Side-chain changes in a minibinder against an Abiotrophia defectiva HEPN domain protein

The target was a HEPN domain protein from Abiotrophia defectiva, possibly one domain of a longer chain. The site was a mostly helical surface with adjoining loops, carrying both nonpolar and acidic side chains.

Target sequence: MYMYQWDNNERIAGRLFDIADKAGNDSGLKDGAERAAIGRLYYACYNMANDIVLNHFIYRENIPQFNGGSHERTINALSSCPTHGYSEEEIAKIIDELIDLKGYRHHADYIKRSPISEDEIKIAKELYESLRLKLFNF

Starting design, an 82-residue minibinder: SPEAFKKAILSVVKDIRQIVLAYEKGGDPDALLERLREVQKALADLSSGPDGAEREYRRLYNNSKAAVSILVKLVSKRKAAQ

Computed backbone of the complex, before any changes:
Amino acid sequence: MYMYQWDNNERIAGRLFDIADKAGNDSGLKDGAERAAIGRLYYACYNMANDIVLNHFIYRENIPQFNGGSHERTINALSSCPTHGYSEEEIAKIIDELIDLKGYRHHADYIKRSPISEDEIKIAKELYESLRLKLFNF
Amino acid sequence: SPEAFKKAILSVVKDIRQIVLAYEKGGDPDALLERLREVQKALADLSSGPDGAEREYRRLYNNSKAAVSILVKLVSKRKAAQ
């Protein structure tokens, strides 16, 4: 499996969190860097999920039969993919975590009425760390 | 009950994953269609689940319906080509 793309997103997220940590009193730069970092964490996981789904030819032309928008359809298709050793309960959790992290990326991209909170950043990072391992070993 | 729904959906997901593996290894289309018919019946009997069923298992129910529909089409096409 080709892993190069998600690796670059993780590296970029790290640099963006460093920018946020060094922003000082520039709260706009801090919020903007954190939002961009969350987006990169999500794309790292989404790209891994997409690679898994596309390894199964039966889904390549049939992803539109799953519910939701473009990314959600791919995530839903993952639930029916073979895995090396995850139980069906673990698969349900992986899907739920991907959907949750997608929600944090949606907030980061589109919801401007409040900054991303420190708790939201903490949860997004925890989801990323959990998902990264689960998707890598899928 | 929600527990019965969860158990049934997890069994369906397991069956679908096994059918995907068998299909990809060139499994017998007649055997695969028989297994798919059984999964379709199990899903029809579940009818979207009881009140109180957890979000993730309702999601798996809907995903399983889509996956079965795809597999029936693909296995039927392979059978017709034999």

All structures and outcomes here were computed, and none was measured in an experiment.

The binder began with helices 1 and 3 against the target. Helix 1 ran from target Glu88 and Glu89 past Pro82 to His56, while helix 3 ran from target Asp96 and Asp100 past Asn76 to Phe66 and Ile58. Each trial altered the best design so far, called the baseline, and was compared with it.

Trial 1 put histidine in place of Lys6, which formed a salt bridge with target Glu89, and phenylalanine in place of Leu60, which rested on target Ala92. Predicted binding was much weaker. The variant could not be placed reliably on the target, so its contacts were unknown. A rigid ring at position 60 may have crowded the interface, but the two changes were not separated.

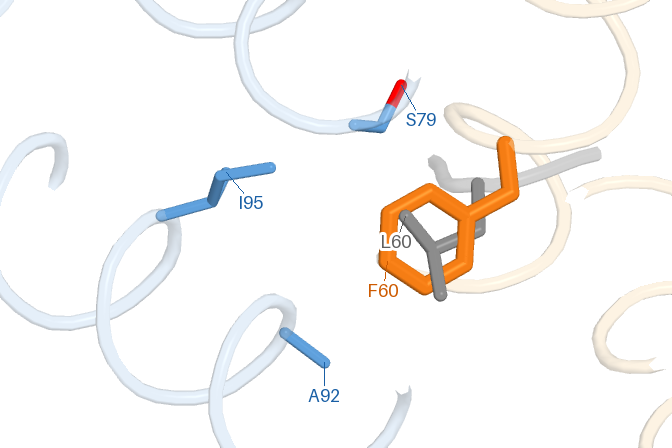
Phenylalanine in place of Leu60 near target Ser79, Ala92 and Ile95, with the old side chain gray, the new one orange and target residues blue. Here and below, any dashes link polar atoms that lie close in one sampled model; the text goes by what most predictions agree on, which may be fewer bonds.

Trial 2 combined two helix 3 changes: tryptophan in place of Ala67, which only grazed target Tyr59, Phe66 and Ser80, and serine in place of Ile70, which sat against target Tyr59, Asn62, Gln65 and Phe66. The pair weakened predicted binding. The tryptophan reached target Tyr59, Ile63, Pro64 and Ala77, but the serine held no steady contact, and binder Arg17 lost its hold on target Tyr86 and Ile91. The ring may have displaced the binder, or failed to make up for the lost isoleucine.

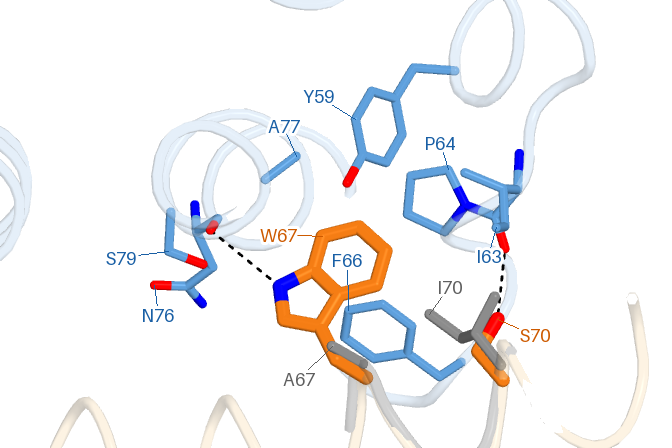
Tryptophan in place of Ala67 and serine in place of Ile70 near target Tyr59, Ile63, Pro64 and Phe66, with the old binder overlaid on the new pose.

In trial 3, lysine went in place of Leu21, a helix 1 residue lying against target Pro82. Predicted binding was weaker. The lysine formed a salt bridge with target Glu90, and the binder sat differently. Nonpolar cover for the proline ring was probably worth more than the new charge pair.

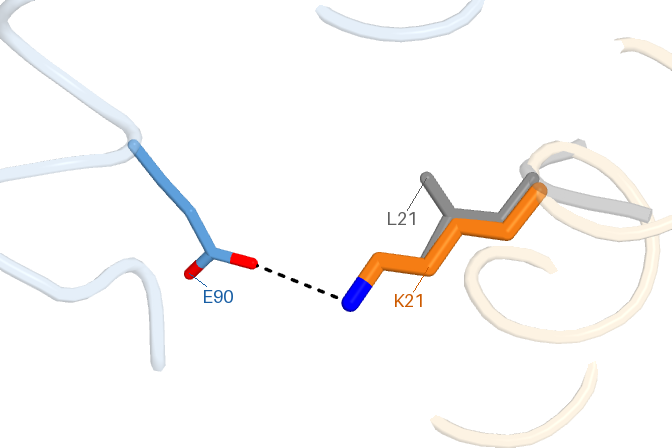
Lysine in place of Leu21 near target Glu90, with the old binder overlaid on the new pose.

Trial 4 introduced lysine in place of Leu71, which touched target Ile58 from helix 3. This made predicted binding much weaker, and no dependable arrangement of the complex emerged. A charge was probably costly among nonpolar neighbours, whether at the interface or within the binder's own fold.

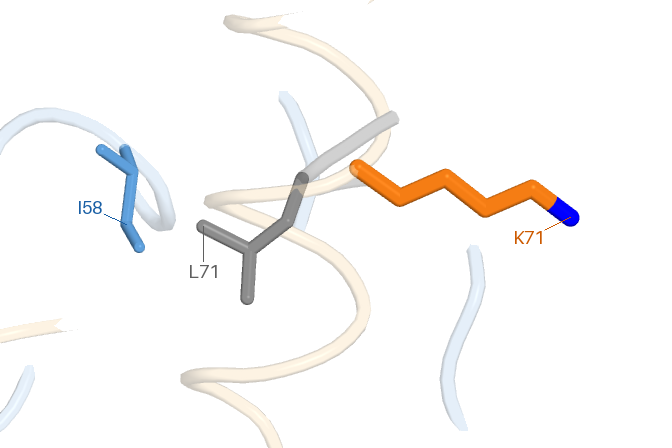
Lysine in place of Leu71 near target Ile58, with the variant overlaid on the earlier pose.

Trial 5 used isoleucine in place of Val20, which lay against target Ile58 and Pro82, and leucine in place of Ala67, just within reach of target Tyr59, Phe66 and Ser80. Predicted binding came out weaker. Both new side chains met target Tyr59, while binder Arg17 lost target Tyr86 and Ile91, and binder Ala66 lost target Phe66. The resemblance to trial 2 suggested that bulk at position 67 disturbed other contacts, though neither trial isolated it.

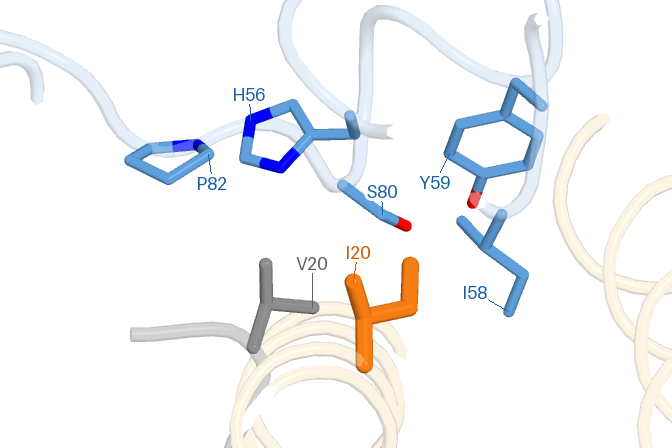
Isoleucine in place of Val20 near target His56, Ile58, Tyr59, Ser80 and Pro82.

Trial 6 placed methionine in place of Arg55, a helix 3 residue salt-bridged to target Asp96 and Asp100. Binding was predicted to be much weaker. The methionine found no lasting partner, and the binder took a different position. Positive charge facing these aspartates may have helped orient the helix.

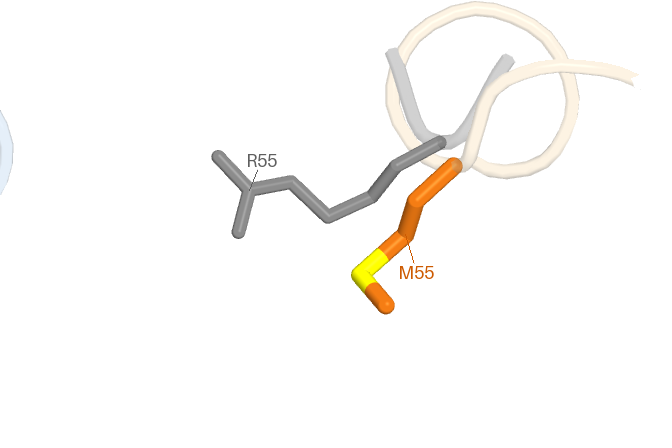
Methionine in place of Arg55, with the old binder overlaid on the new pose and no target residue near enough to draw.

Trial 7 paired lysine in place of Arg17 with aspartate in place of Glu56. The arginine lay against target Ser80 and Ile91, hydrogen-bonded to the Tyr86 backbone and formed a salt bridge with Glu88. The glutamate touched target Ala92, near the like charge of Asp96. Predicted binding was far weaker, with no trustworthy placement of the binder. Lysine keeps the charge but lacks arginine's flat, branched hydrogen-bonding group, a plausible cause, although the aspartate may have contributed.

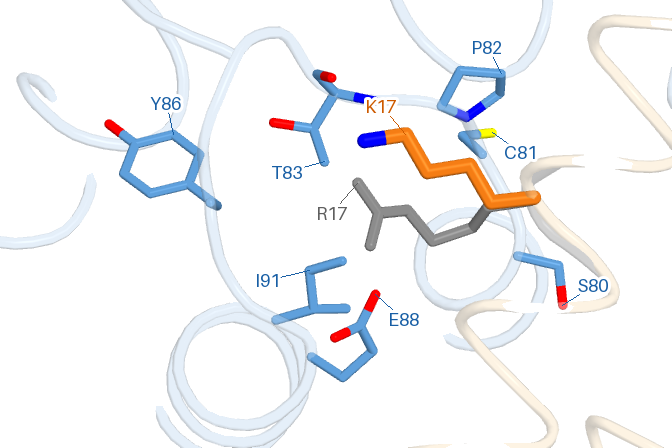
Lysine in place of Arg17 near target Ser80, Tyr86, Glu88 and Ile91, with the variant overlaid on the earlier pose.

Trial 8, still on the starting design, put leucine in place of Val13, which touched target Glu88 from helix 1. Predicted binding was stronger, and this became the baseline. The leucine kept that contact and also reached target Ser79, probably filling space that valine left open. Binder Arg55 and Arg59 lost their salt bridges to the target aspartates, so the loss of such bridges could not by itself explain trial 6.

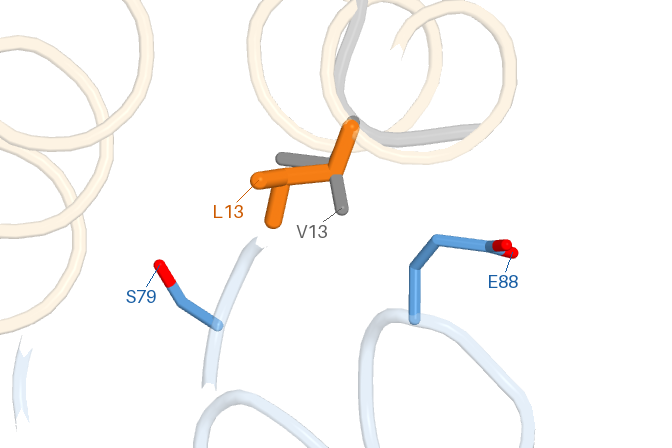
Leucine in place of Val13 near target Ser79 and Glu88.

Trial 9 tried valine in place of Leu74, a helix 3 residue that in this baseline only brushed target Asn62. Predicted binding was about the same, and leucine stayed. The valine touched target Ile58, and binder Ile70 regained target Tyr59. This edge of the interface seemed to accept either nonpolar side chain.

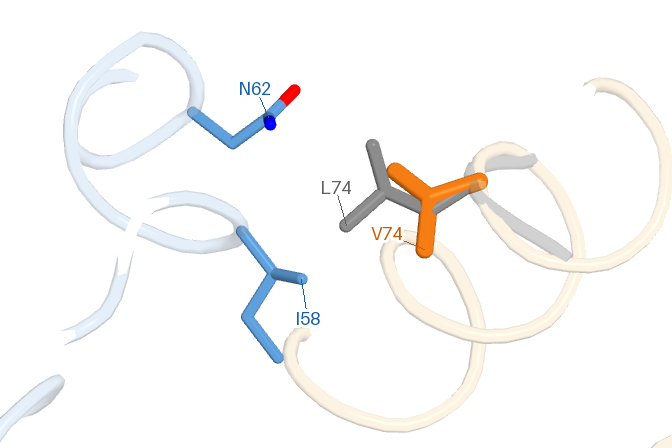
Valine in place of Leu74 near target Ile58 and Asn62.

Trial 10 brought arginine in place of Glu56, whose negative charge lay near target Asp96, and serine in place of Ala66, which rested on target Phe66. Together they strengthened predicted binding, and both were carried forward. The arginine lay along target Ala92 and Asp96 and formed a salt bridge with the latter. The serine kept target Phe66 and hydrogen-bonded to the Gln65 backbone, while binder Ile70 picked up target Tyr59. Turning repulsion into attraction probably helped, but its share could not be separated from the serine's.

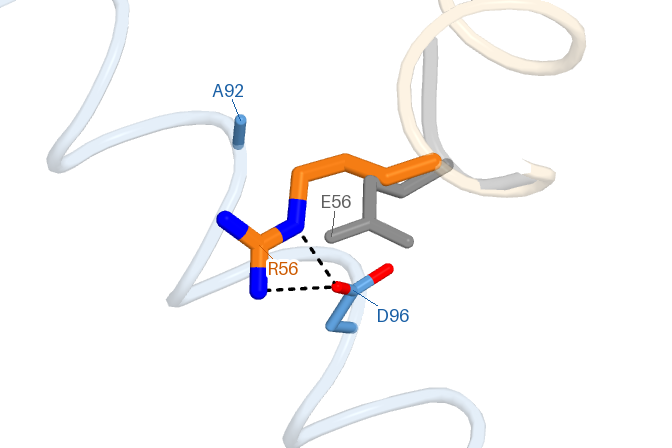
Arginine in place of Glu56 near target Ala92 and Asp96.

In trial 11, serine stood in place of Lys6, the salt-bridge partner of target Glu89. Predicted binding hardly moved, and the baseline kept lysine. The serine made no steady contact, while binder Arg17 gained a hydrogen bond to the target Ser79 backbone. The bridge appeared dispensable, as charge pairs at an interface's rim often are.

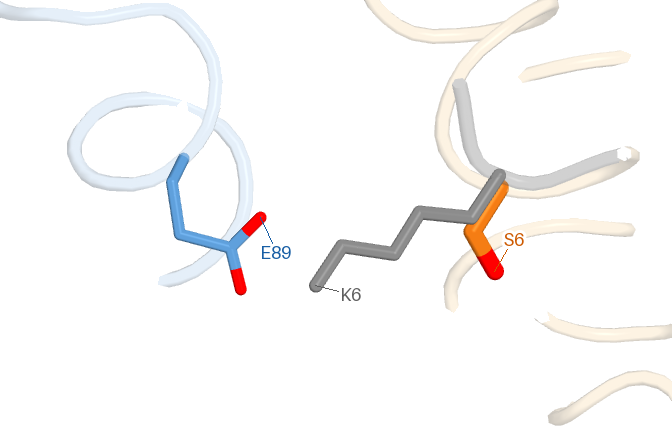
Serine in place of Lys6 near target Glu89.

Trial 12 put methionine in place of Leu10, which lay across target Glu88 and Glu89, and tyrosine in place of Arg56, which touched target Ala92 and paired with Asp96. The result was much weaker predicted binding. The methionine kept only target Glu88, and the tyrosine still touched target Ala92 and Asp96 but offered no salt bridge. Lost charge at position 56 would fit trial 10, though poorer packing at position 10 could also have mattered.

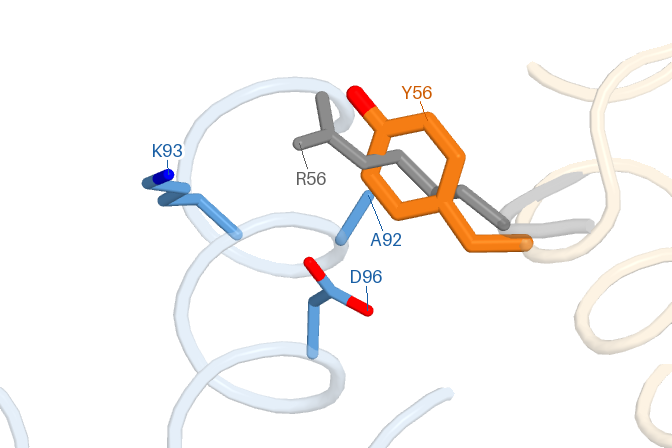
Tyrosine in place of Arg56 near target Ala92, Lys93 and Asp96.

Trial 13 made three changes: methionine in place of Lys14, which leaned on target Glu88; lysine in place of Glu24, which touched and hydrogen-bonded to target His56; and aspartate in place of Leu71, next to target Ile58. Predicted binding was much weaker, and the modelled complex was too uncertain to read. As in trial 4, position 71 had received a charge, which may have been enough, but the other changes could not be cleared.

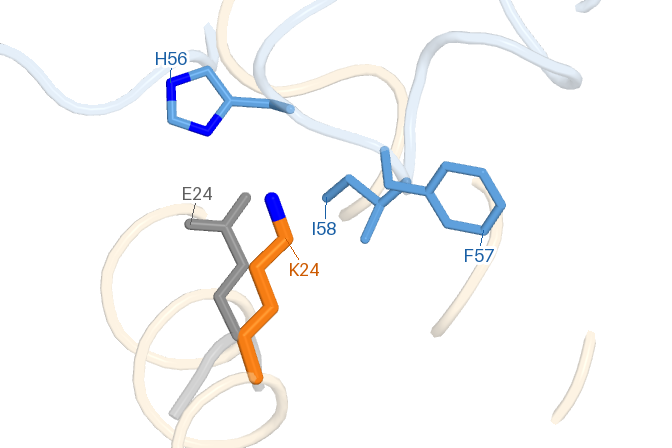
Lysine in place of Glu24 near target His56, Phe57 and Ile58, with the variant overlaid on the earlier pose.

Trial 14 altered helix 1 with phenylalanine in place of Leu10, against target Glu88 and Glu89, and alanine in place of Ile16, which scarcely reached target Ser80. Predicted binding was essentially unchanged, and neither change was kept. The ring retained both glutamates and added target Ala92, while the alanine had no stable contact. Either both changes were tolerated or their effects cancelled.

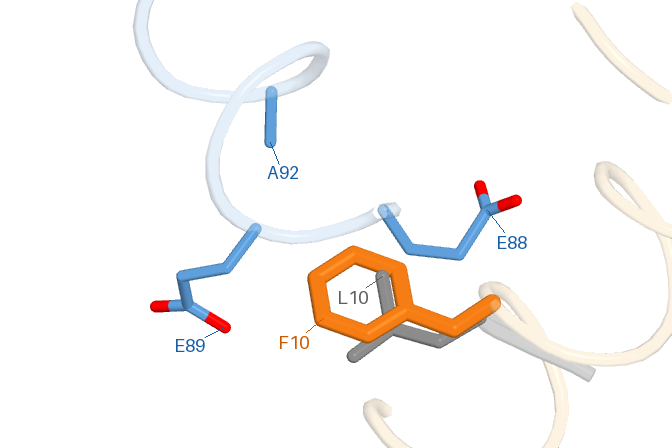
Phenylalanine in place of Leu10 near target Glu88, Glu89 and Ala92.

Trial 15 combined proline in place of Glu54, in a loop, with isoleucine in place of Leu60 and alanine in place of Val68, both in helix 3. Only Leu60 had a steady contact, with target Ala92. Predicted binding became stronger, and all three entered the baseline. The isoleucine kept that contact, and the other two stayed clear of the target. Binder Arg55 regained its bridge to target Asp96, binder Arg56 added a bridge to target Glu89 and contact with Lys93, and binder Leu71 left target Ile58. The changes may have settled helix 3 against the acidic surface, but none could be credited alone.

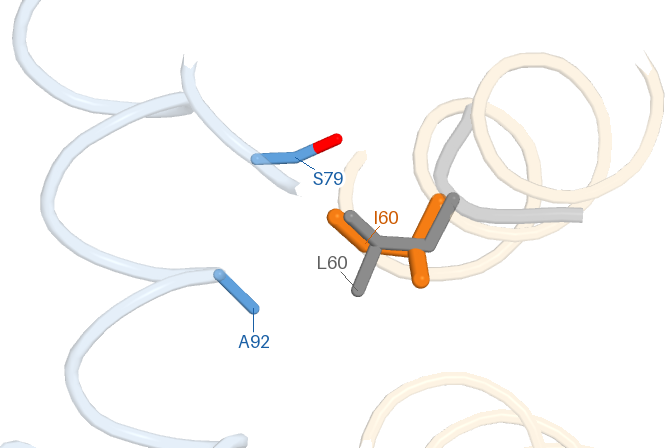
Isoleucine in place of Leu60 near target Ser79 and Ala92.

Trial 16 set tyrosine in place of Ile16, still in only marginal contact with target Ser80. Binding was predicted to be far weaker. The tyrosine pressed against that serine, and binder Arg17 lost its contact there. Hydrogen bonds from binder Arg59 to target Asn76 and from binder Ser66 to target Gln65 also disappeared, though binder Glu24 gained target Phe57. Since alanine had seemed tolerable here, the ring probably crowded more useful contacts.

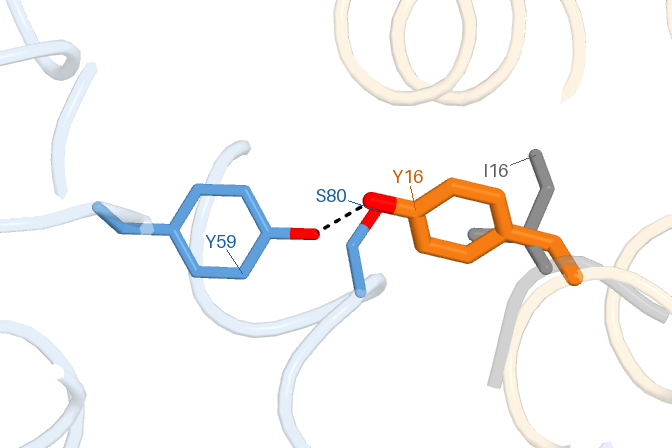
Tyrosine in place of Ile16 near target Tyr59 and Ser80.

Trial 17 had serine in place of the binder's Asn62, a helix 3 residue that lightly touched target Asn67. Predicted binding weakened, and the change was dropped. The serine gained a hydrogen bond to target Asn67, so the contacts did not explain the result.

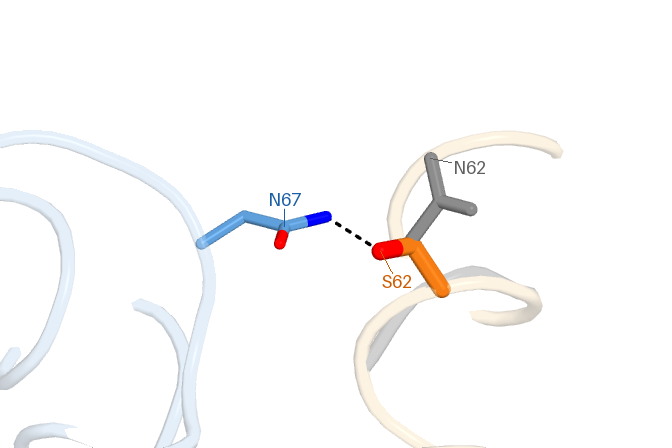
Serine in place of binder Asn62 near target Asn67.

Trial 18 put tyrosine in place of Lys73, which hydrogen-bonded to target Gln65 from helix 3. Predicted binding stayed about level, and lysine remained. The tyrosine made no lasting contact, suggesting that this hydrogen bond contributed little.

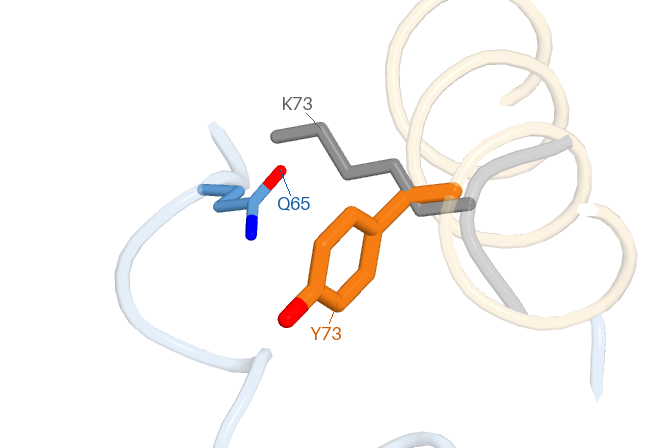
Tyrosine in place of Lys73 near target Gln65.

The best design was the one from trial 15, carrying Leu13, Pro54, Arg56, Ile60, Ser66 and Ala68. Its predicted binding was much stronger than that of the starting design, and its interface was modelled with confidence.

Final sequence: SPEAFKKAILSVLKDIRQIVLAYEKGGDPDALLERLREVQKALADLSSGPDGAPRRYRRIYNNSKSAASILVKLVSKRKAAQ

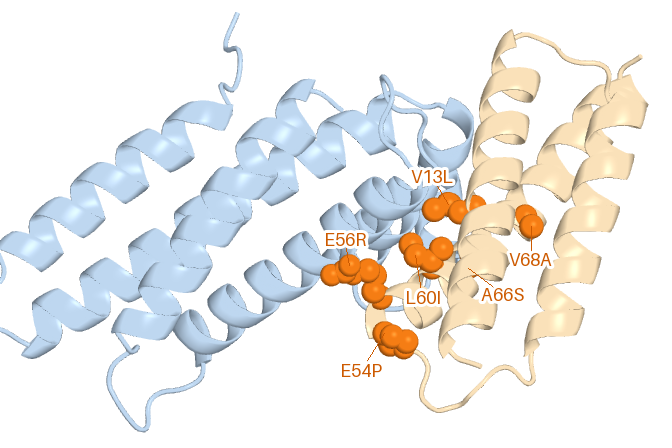
The final complex, with the target pale blue, the binder pale orange and side chains that differ from the start as orange spheres.

The predictions favored a binder that met the target's acidic stretch with positive charge: arginines at binder positions 55 and 56, facing target Glu89, Asp96 and Asp100. In the middle of the site, they favored keeping binder Arg17 against target Ser80, Tyr86, Glu88 and Ile91, with leucine at binder position 13 and an aliphatic side chain at 60. Binder Asn63 hydrogen-bonded to target Asn76 and Ser79 but was never varied. Toward target Ile58, Tyr59, Phe66 and Pro82, the favored designs kept moderately sized nonpolar residues at binder positions 20, 21, 70 and 71, with serine at 66 reaching the target backbone. Binder positions 6, 73 and 74 tolerated the single changes tried.

The predictions argued against charge at binder positions 21 and 71, methionine at 55, a large ring at 16 and serine at 62. Less certainly, because those changes came in pairs, they argued against bulk at 67, rings at 56 and 60, lysine at 17 and serine at 70. Added contacts generally did not help predicted binding when they displaced existing ones in the middle of the site.